# Editing an antibody Fv against a Mesorhizobium HNH nuclease domain-containing protein

The surface covered by this antibody is built mostly from helices and loops, and mixes hydrophobic patches with charged side chains. It belongs to an HNH nuclease domain-containing protein from Mesorhizobium. All structures and binding effects here are model predictions, so experiments might show something different.

Target sequence: MAGGGLMVKSTLPPRFKFSSAPRFKAIEVKTNTGRHRISPRKRGYDARWDRLAMAFRRANPYCRFCEQEGRDGLADVTDHILPAHEYPDLRYVWSNFQSLCSFHHDNLKQKLEHYARKNGLLDKLAEWSADPDSRPVHLRPIPK

Starting design: VH: QVQLVQSGGGVVQPGRSLKLSCLASGYDITDYSANWVKQRPGRGLEWIGRIWPRVGLTHYNQDFKDRFTISRDKSKNTLYLQMNSLRPEDTAVYYCARTKRNALADWGQGTLVTVSS VL: DIQMTQSPSTLSASVGDRVTITCKASENIIDFLSWYQQKPGKAPKLLIYGATYLQTGVPSRFSGSGSGTDFTLTISSLQPDDFATYYCGQDFKLPFTFGQGTKVEVK

The predicted pose of the binder on its target:
């Protein structure tokens, strides 16, 4: 169990920029009649999100969690710090984004979200993203 | 060195409003949640609410929700507590505090608010 | 709301004494419990976070223990600087709540 003796240097400063305006683009979906079906809906496609997420990663190319662990990892994913499902008003808010590599996104962030949902602690996800030593003990980084 | 320097208190009449300030230095307020805490003379601590300044998300103790508003100015690295319709029972010292490691790790020096006629 | 109950409310002690303060939560708060020290006219100071972890700069005579609902702050050998009021606080569930305080005073 990693714990209390660790000197906490919270993180390298995240590379955060609020400069990009998204451009919405409808996606054409071909059907059996050739008619276009445009759906920015729940089928997992969201052109506004895709453009904003890509712009964010260009401005913030390093995995935030890797940097917190003292490593230089490149971002693969733009992650919502507070999940968009529970915080729909924050879905397109640049300040609610962070860059993560696939490993941290699919493992550590998923585990933090699961723990938070299980225990009614979603409001702590912002702090857990910014301050690794605030995380549940079993999800804190191992000292180098 | 992290510091939270508070201002804006004083003596006011019932029914009036007051806005308290909490100027942070040594860190960027968008990286941590901040809290306001009330302490009446000779009494314990009462949590008023919290803000995540990065996006402006707030949560309040229900006892204060109708009259008190927490806000921030990211460009000034400053947190605020707007107190409206003040009552004599609002007479207290008010603290701002930064959350770190889930706890209230760094505290301002406190601001006395006195509500009396 | 989660109620935090401290015992005792007041404690008379001498320098060198081992001091124990308890805090009970009305429901399971895991380890989301902190201890604070407050002296007259001063802001509270964080001593212990996460039930057991010592905040930077706090003397090692302070320690915290417990999990779930029952928590303890221990001062192994009371020093003159330790006469103060102590609060536990939970940061598990909103609204955050504090114990009523324990005043440690000169015997």
């Amino acid at each position: 169990m990693a714990g209390g003796g660790l000197m906490v240097k919270s993180t390298l400063p995240p590379r955060f920029k609020f400069s990009s305006a998204p451009r919405f683009k409808a996606i054409e979906v071909k059907t059996n009649t050739g008619r276009h079906r445009i759906s920015p809906r729940k089928r997992g496609y969201d052109a506004r999100w895709d453009r904003l997420a890509m712009a964010f990663r260009r401005a913030n190319p390093y995995c935030r969690f890797c940097e917190q662990e003292g490593r230089d990892g490149l971002a693969d994913v733009t992650d919502h710090i507070l999940p968009a499902h529970e915080y729909p008003d924050l879905r397109y808010v640049w300040s609610n984004f962070q860059s993560l590599c696939s490993f941290h996104h699919d493992n550590l962030k998923q585990k933090l979200e699961h723990y938070a949902r299980k225990n009614g602690l979603l409001d702590k996800l912002a702090e857990w993203s910014a301050d690794p030593d605030s995380r549940p003990v079993h999800l804190r980084p191992i000292p180098k | 060195q992290v510091q939270l320097v508070q201002s804006g208190g004083g003596v006011v009449q019932p029914g009036r409003s007051l806005k308290l300030s909490c100027l942070a230095s040594g860190y960027d307020i968008t990286d941590y949640s901040a809290n306001w805490v009330k302490q009446r003379p000779g009494r314990g601590l009462e949590w008023i609410g919290r803000i995540w300044p990065r996006v402006g998300l707030t949560h309040y103790n229900q006892d204060f929700k109708d009259r008190f508003t927490i806000s921030r100015d990211k460009s000034k690295n400053t947190l605020y507590l707007q107190m409206n319709s003040l009552r004599p029972e609002d007479t207290a010292v008010y603290y701002c505090a930064r959350t770190k490691r889930n706890a209230l790790a760094d505290w301002g020096q406190g601001t006395l608010v006195t509500v009396s006629s | 709301d989660i109620q935090m109950t401290q015992s005792p409310s007041t404690l008379s002690a001498s320098v060198g004494d081992r001091v124990t303060i308890t805090c009970k939560a009305s429901e399971n708060i895991i380890d989301f419990l902190s201890w604070y020290q407050q002296k007259p006219g001063k802001a509270p100071k964080l001593l212990i976070y996460g039930a057991t972890y010592l905040q930077t700069g706090v003397p090692s005579r302070f320690s915290g223990s417990g999990s779930g609902t029952d928590f303890t702050l221990t001062i192994s050998s009371l020093q003159p600087d330790d006469f103060a009021t102590y609060y536990c606080g939970q940061d598990f569930k909103l609204p955050f709540t504090f114990g009523q305080g324990t005043k440690v005073e000169v015997k």

Numbering runs sequentially along each chain rather than following an antibody scheme. Binder residues are marked heavy or light. Each mutant is made from, and compared with, the best design so far, called the template.

## Light F32R

What happens when arginine replaces light Phe32 in CDR-L1?

Result: Predicted binding is far weaker. The phenylalanine lies against target Leu121, Lys124 and Trp128, and the mutant cannot be placed reliably. A positive charge probably suits neither this largely hydrophobic patch nor its lysine.

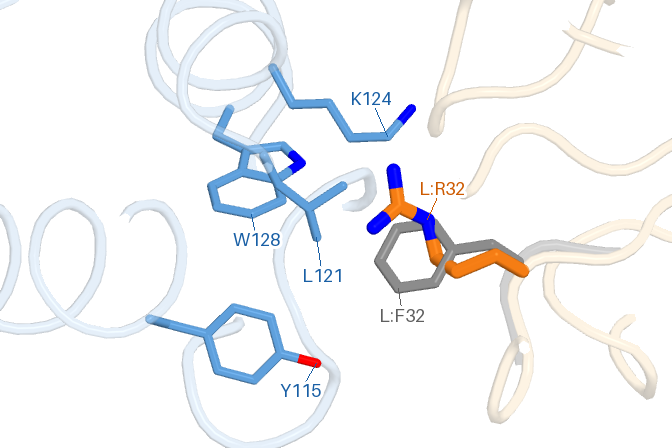
Light F32R is overlaid on the template's pose, with the old side chain gray, the new one orange, and target Tyr115, Leu121, Lys124 and Trp128 blue. These views use one predicted model apiece and draw its polar contacts as dashes; a bond that most other predictions lack is treated as absent in the text.

## Light F92Y

How does adding a hydroxyl to light Phe92 in CDR-L3 affect the design?

Result: The mutant ranks worse. The original ring rests on target Leu121. A polar tip may be unwelcome beside that leucine, though the mutant's pose is too uncertain to confirm this.

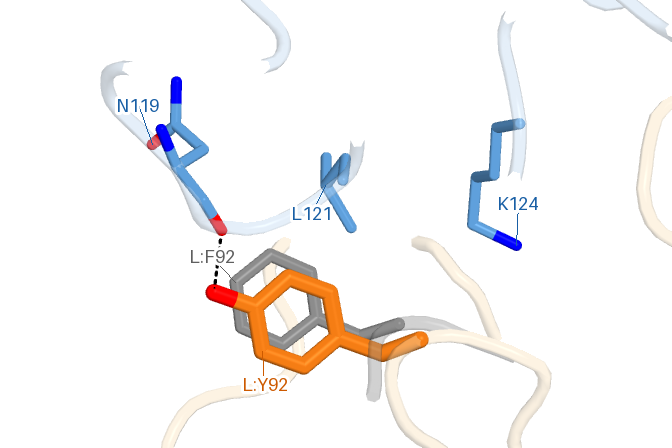
Light F92Y is shown with target Asn119, Leu121 and Lys124.

## Heavy S33N

What follows when heavy Ser33 in CDR-H1 becomes asparagine?

Result: There is a predicted gain, and this mutant becomes the template. Serine touches and hydrogen-bonds to target Glu127, whereas asparagine only grazes target Asp123. Heavy Arg54 also loses a hydrogen bond to target Ser95, and heavy Asn102 its packing against target Ser134. These contacts do not explain the gain.

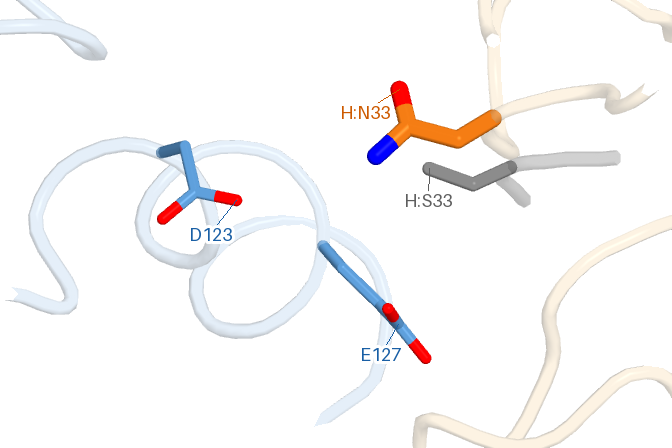
Heavy S33N is shown with target Asp123 and Glu127.

## Heavy R50N

How does the design fare with asparagine for heavy Arg50 in CDR-H2?

Result: It underperforms in silico by a wide margin. Arginine lies against target Asp123 and forms a salt bridge, which a short, neutral amide cannot reproduce. That is the likely cause, although no dependable pose emerges for the mutant.

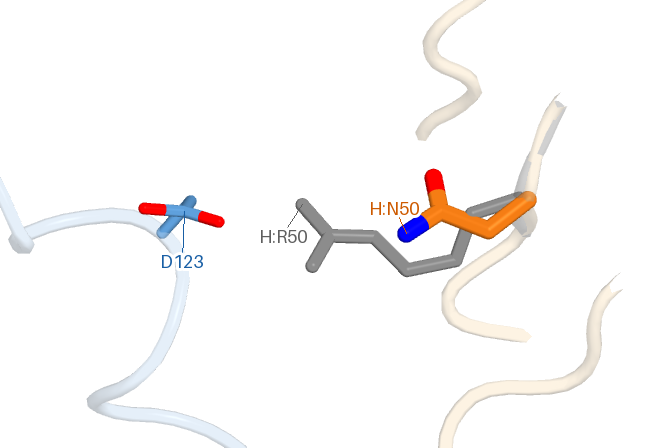
Heavy R50N is overlaid on the template's pose beside target Asp123.

## Heavy R54K and L57R

What if CDR-H2 takes both lysine for heavy Arg54 and arginine for heavy Leu57?

Result: The pair is predicted to diminish binding. Lysine still contacts target Ile81 and Ser95 and avoids the close approach to target Arg64, but it bonds to Ser95 through its own backbone, whereas arginine bonds to the serine's backbone. Heavy Arg57, like the leucine, leans on target Tyr87. Neither edit can be blamed alone.

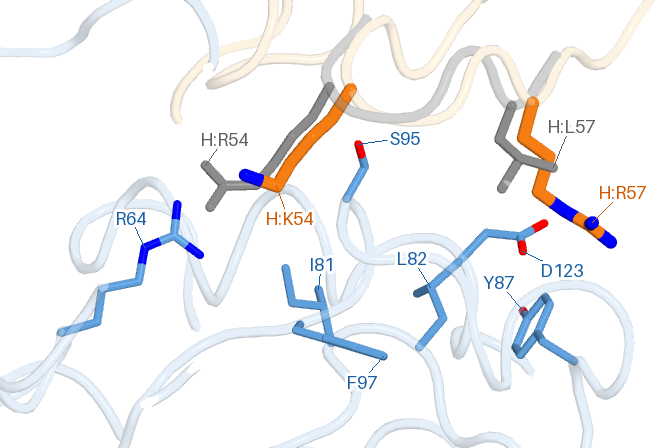
Heavy R54K and L57R appear among target residues including Arg64, Ile81, Tyr87 and Ser95.

## Heavy K100N

What does exchanging heavy Lys100 in CDR-H3 for asparagine do?

Result: Predicted binding is weaker. Both residues merely brush target Asp131 and Ser134, and heavy Asn102 even gains contact with that serine. The loss may reflect lysine's attraction to the aspartate, which needs no close contact.

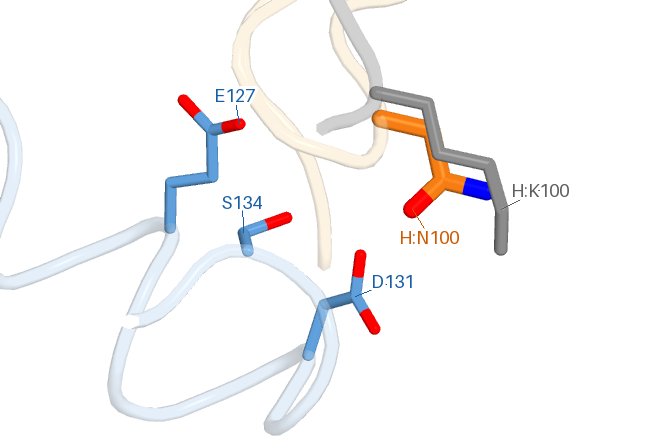
Heavy K100N is shown with target Glu127, Asp131 and Ser134.

## Light I30Q

How does glutamine compare with light Ile30 in CDR-L1?

Result: It ranks worse. Isoleucine scarcely reaches target Tyr115 and Asn119, while glutamine hydrogen-bonds to both. However, heavy Asn102 loses its hydrogen bond to target Trp128. The new bonds may not repay that loss and the cost of stripping water from an amide.

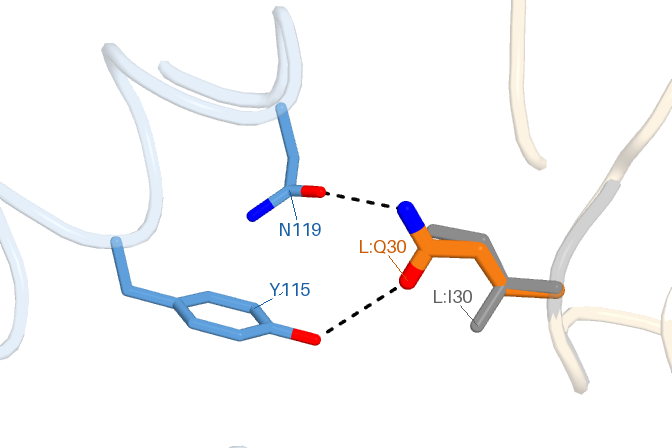
Light I30Q appears with target Tyr115 and Asn119, the old binder overlaid on the new pose.

## Light Y53F and F96Y

What comes of removing the hydroxyl from light Tyr53 in CDR-L2 while adding one to light Phe96 in CDR-L3?

Result: Predicted binding is far stronger, and both edits enter the template. Light Phe53 keeps the contact with target Val137, a natural partner for a nonpolar ring. Light Tyr96 skims target Asp123, Lys124 and Glu127, where phenylalanine skims only the lysine. A hydroxyl may suit these charged surroundings, but the binder also moves, and the credit cannot be divided.

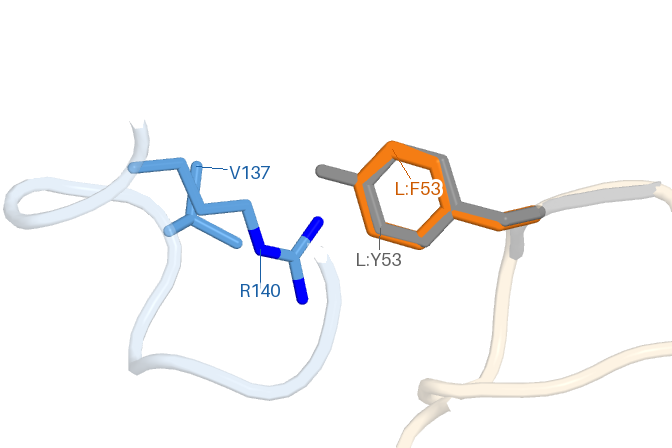
Light Y53F is shown with target Val137 and Arg140.

## Light Y96I

What happens if the new light Tyr96 becomes isoleucine?

Result: The edit brings a predicted loss. Tyrosine's faint contacts with target Asp123, Lys124 and Glu127 give way to no lasting contact. Elsewhere, heavy Asp31 gains a salt bridge to target Arg64, but heavy Arg50 comes near the like-charged target Lys124. Tyrosine's reach and polarity both plausibly matter.

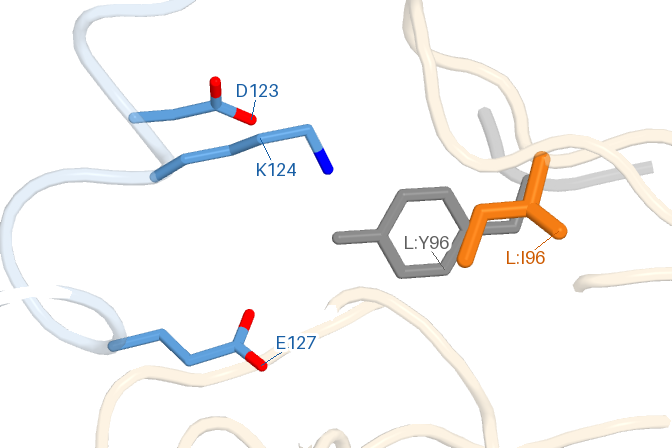
Light Y96I is shown with target Asp123, Lys124 and Glu127.

## Light D91Q

How does the design respond to glutamine in place of light Asp91 in CDR-L3?

Result: The mutant underperforms in silico. Either residue hydrogen-bonds through its backbone to target Lys124, although the pose changes. Removing a negative charge near that lysine may account for the difference.

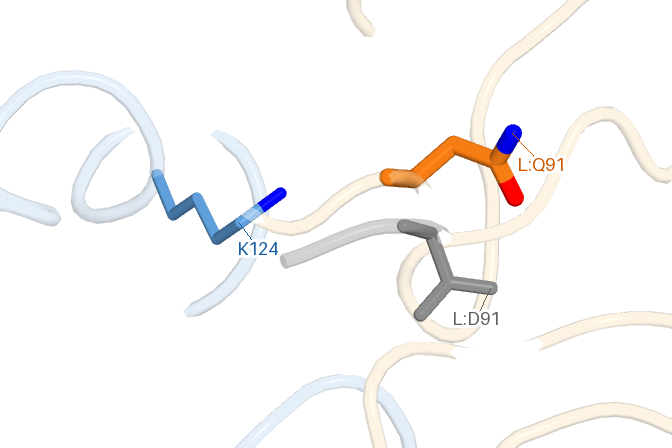
Light D91Q is shown with target Lys124.

## Heavy R101N

What is the effect of turning heavy Arg101 in CDR-H3 into asparagine?

Result: The predicted loss is large. Arginine packs against target Asp133 and forms a salt bridge with it, while its backbone bonds to target Asp131 and Ser134. Asparagine hydrogen-bonds to target Glu127 and Ser134 but leaves Asp133 behind, and light Phe32 comes off target Trp128. Neutral bonds seem a poor substitute for the charge pair.

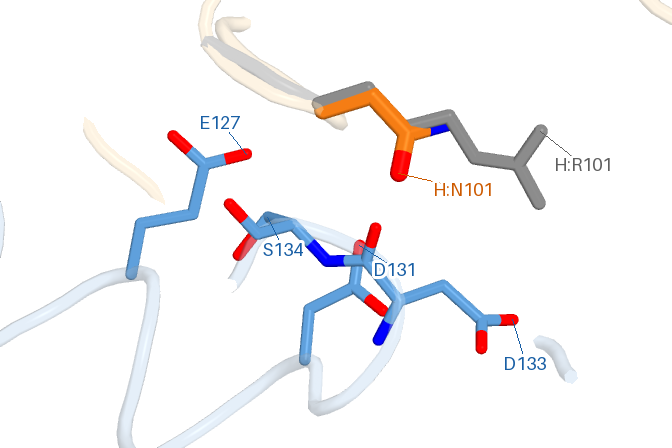
Heavy R101N appears with target Glu127, Asp131, Asp133 and Ser134, the old binder overlaid on the new pose.

## Light F53L and D91Q

What if leucine replaces light Phe53 together with glutamine at light Asp91?

Result: The combination ranks worse. Leucine gives up the ring's packing against target Val137 and hardly reaches target Arg140, while glutamine retains the backbone bond to target Lys124. Since light D91Q ranks worse by itself, the leucine's own effect is unclear.

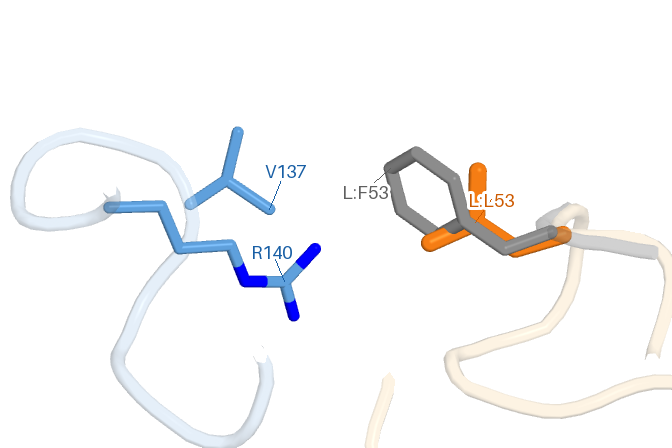
Light F53L is shown with target Val137 and Arg140.

## Light I30R and F92P

How do arginine for light Ile30 and proline for light Phe92 fare together?

Result: They are predicted to diminish binding sharply. Arginine turns a faint contact with target Asn119 into a hydrogen bond, but proline only grazes target Gly120 and Leu121, losing the ring's packing. The binder shifts, and although heavy Asp31 and Tyr32 gain contacts, heavy Arg101 loses its salt bridge to target Asp133. Proline may reshape CDR-L3, but either edit could be responsible.

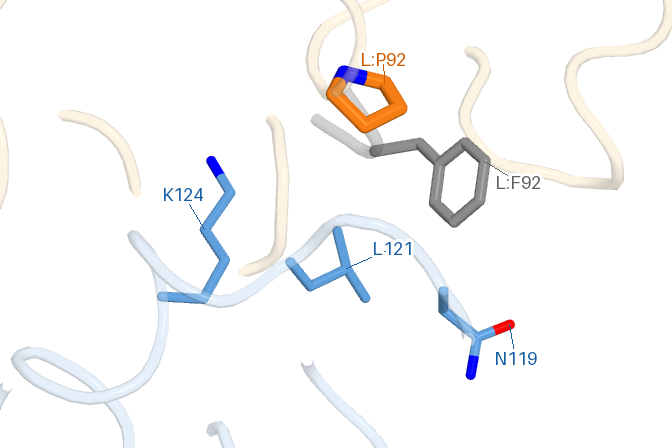
Light F92P is shown with target Asn119, Leu121 and Lys124.

## Heavy R54Q and V55G

What follows when heavy Arg54 becomes glutamine and neighbouring heavy Val55 becomes glycine?

Result: Predicted binding is weaker. Glutamine keeps the bond to the backbone of target Ser95 but now lies against target Leu82, Leu90 and Asn96. Glycine trades valine's packing on target Leu90, Ser95 and Asn96 for a backbone bond to the serine. In the altered pose, heavy Trp52 leaves target Ile81 and Ala126 for Tyr87 and Asp123. This rearrangement may cost more than is saved by removing a positive charge near target Arg64.

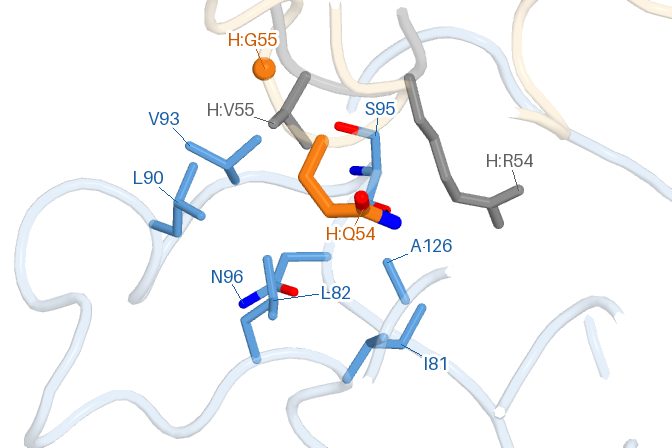
Heavy R54Q and V55G appear among target residues including Ile81, Leu82, Leu90, Ser95 and Asn96.

## Heavy D31E

What does lengthening heavy Asp31 in CDR-H1 to glutamate do?

Result: The edit is predicted to boost binding and joins the template. Aspartate just brushes target Ala130, whereas glutamate forms a salt bridge with target Arg64. The extra methylene probably brings the charge within easier reach, outweighing a lost backbone bond from heavy Arg101 to target Ser134.

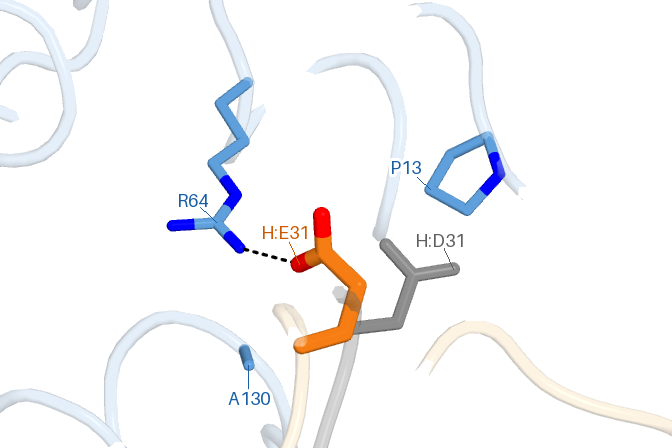
Heavy D31E is shown with target Pro13, Arg64 and Ala130.

## Heavy N33R

How does arginine perform in place of heavy Asn33?

Result: The mutant ranks far worse. In this template, asparagine makes only glancing contact with target Glu127. Arginine forms salt bridges with target Asp123 and Glu127 and bonds to the aspartate's backbone, but the binder moves. These attractive contacts do not explain the loss; perhaps the bulky side chain crowds the site or competes with heavy Arg50.

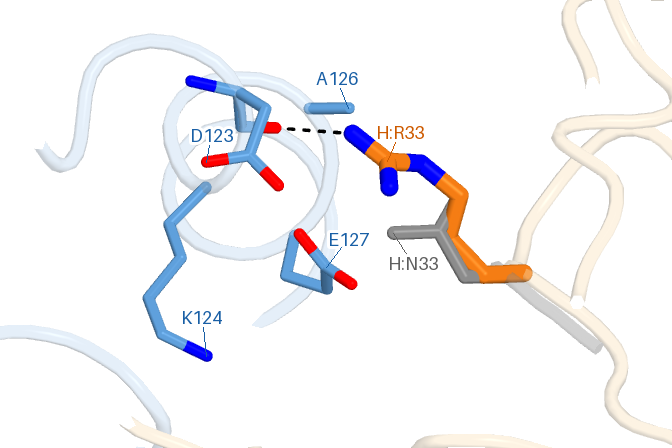
Heavy N33R is shown with target Asp123, Lys124, Ala126 and Glu127.

## Heavy K100R

What happens when heavy Lys100 becomes arginine?

Result: Predicted binding is about the same, and the template keeps lysine, which by now rests against target Asp131. Arginine adds a salt bridge there, and the pose adjusts with further contacts elsewhere, to no clear benefit. Taken with heavy K100N, this suggests that either long, positive side chain serves.

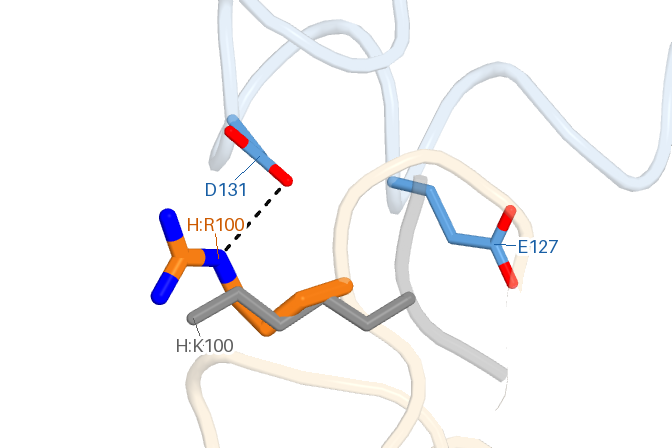
Heavy K100R is shown with target Glu127 and Asp131.

## The design with heavy D31E and S33N, light Y53F and F96Y

The best design overall carries these four edits. It far outperforms the starting design in silico, and its interface is modelled with confidence.

Final design: VH: QVQLVQSGGGVVQPGRSLKLSCLASGYDITEYNANWVKQRPGRGLEWIGRIWPRVGLTHYNQDFKDRFTISRDKSKNTLYLQMNSLRPEDTAVYYCARTKRNALADWGQGTLVTVSS VL: DIQMTQSPSTLSASVGDRVTITCKASENIIDFLSWYQQKPGKAPKLLIYGATFLQTGVPSRFSGSGSGTDFTLTISSLQPDDFATYYCGQDFKLPYTFGQGTKVEVK

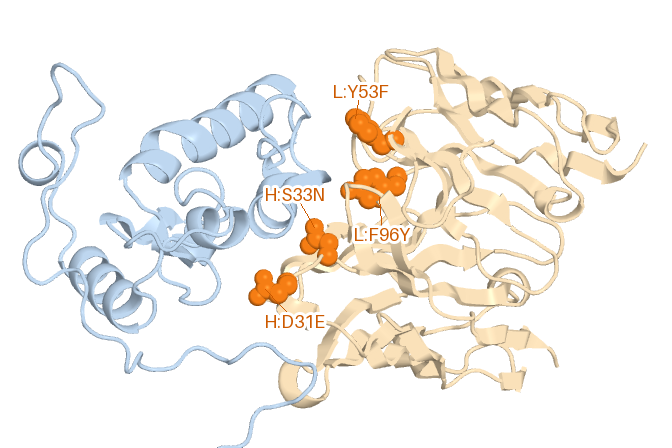
The whole final complex shows the target in pale blue and the binder in pale orange, with side chains that differ from the start as orange spheres.

## What does this target want from a binder?

The predictions favor well-placed charge pairs: heavy Arg50 with target Asp123, heavy Arg101 with target Asp133, and heavy Glu31 with target Arg64. They also prefer lysine or arginine at heavy position 100, near target Asp131, and aspartate over glutamine at light position 91, near target Lys124.

Hydrophobic patches appear to want nonpolar partners, especially light Phe32 and Phe92 around target Leu121. Light Phe53 and Tyr96 are favored as a pair. Heavy Trp52, Arg54 and Val55 cover the target loops around Ile81 and Ser95 in the model, though none is tested alone.

The predictions argue against shortening heavy Arg50 or Arg101 to asparagine, and against arginine at light position 32 or at heavy position 33, where neutral asparagine ranks best of the residues tried. Extra hydrogen bonds and salt bridges do not ensure a predicted gain, particularly when the binder moves or gives up existing contacts.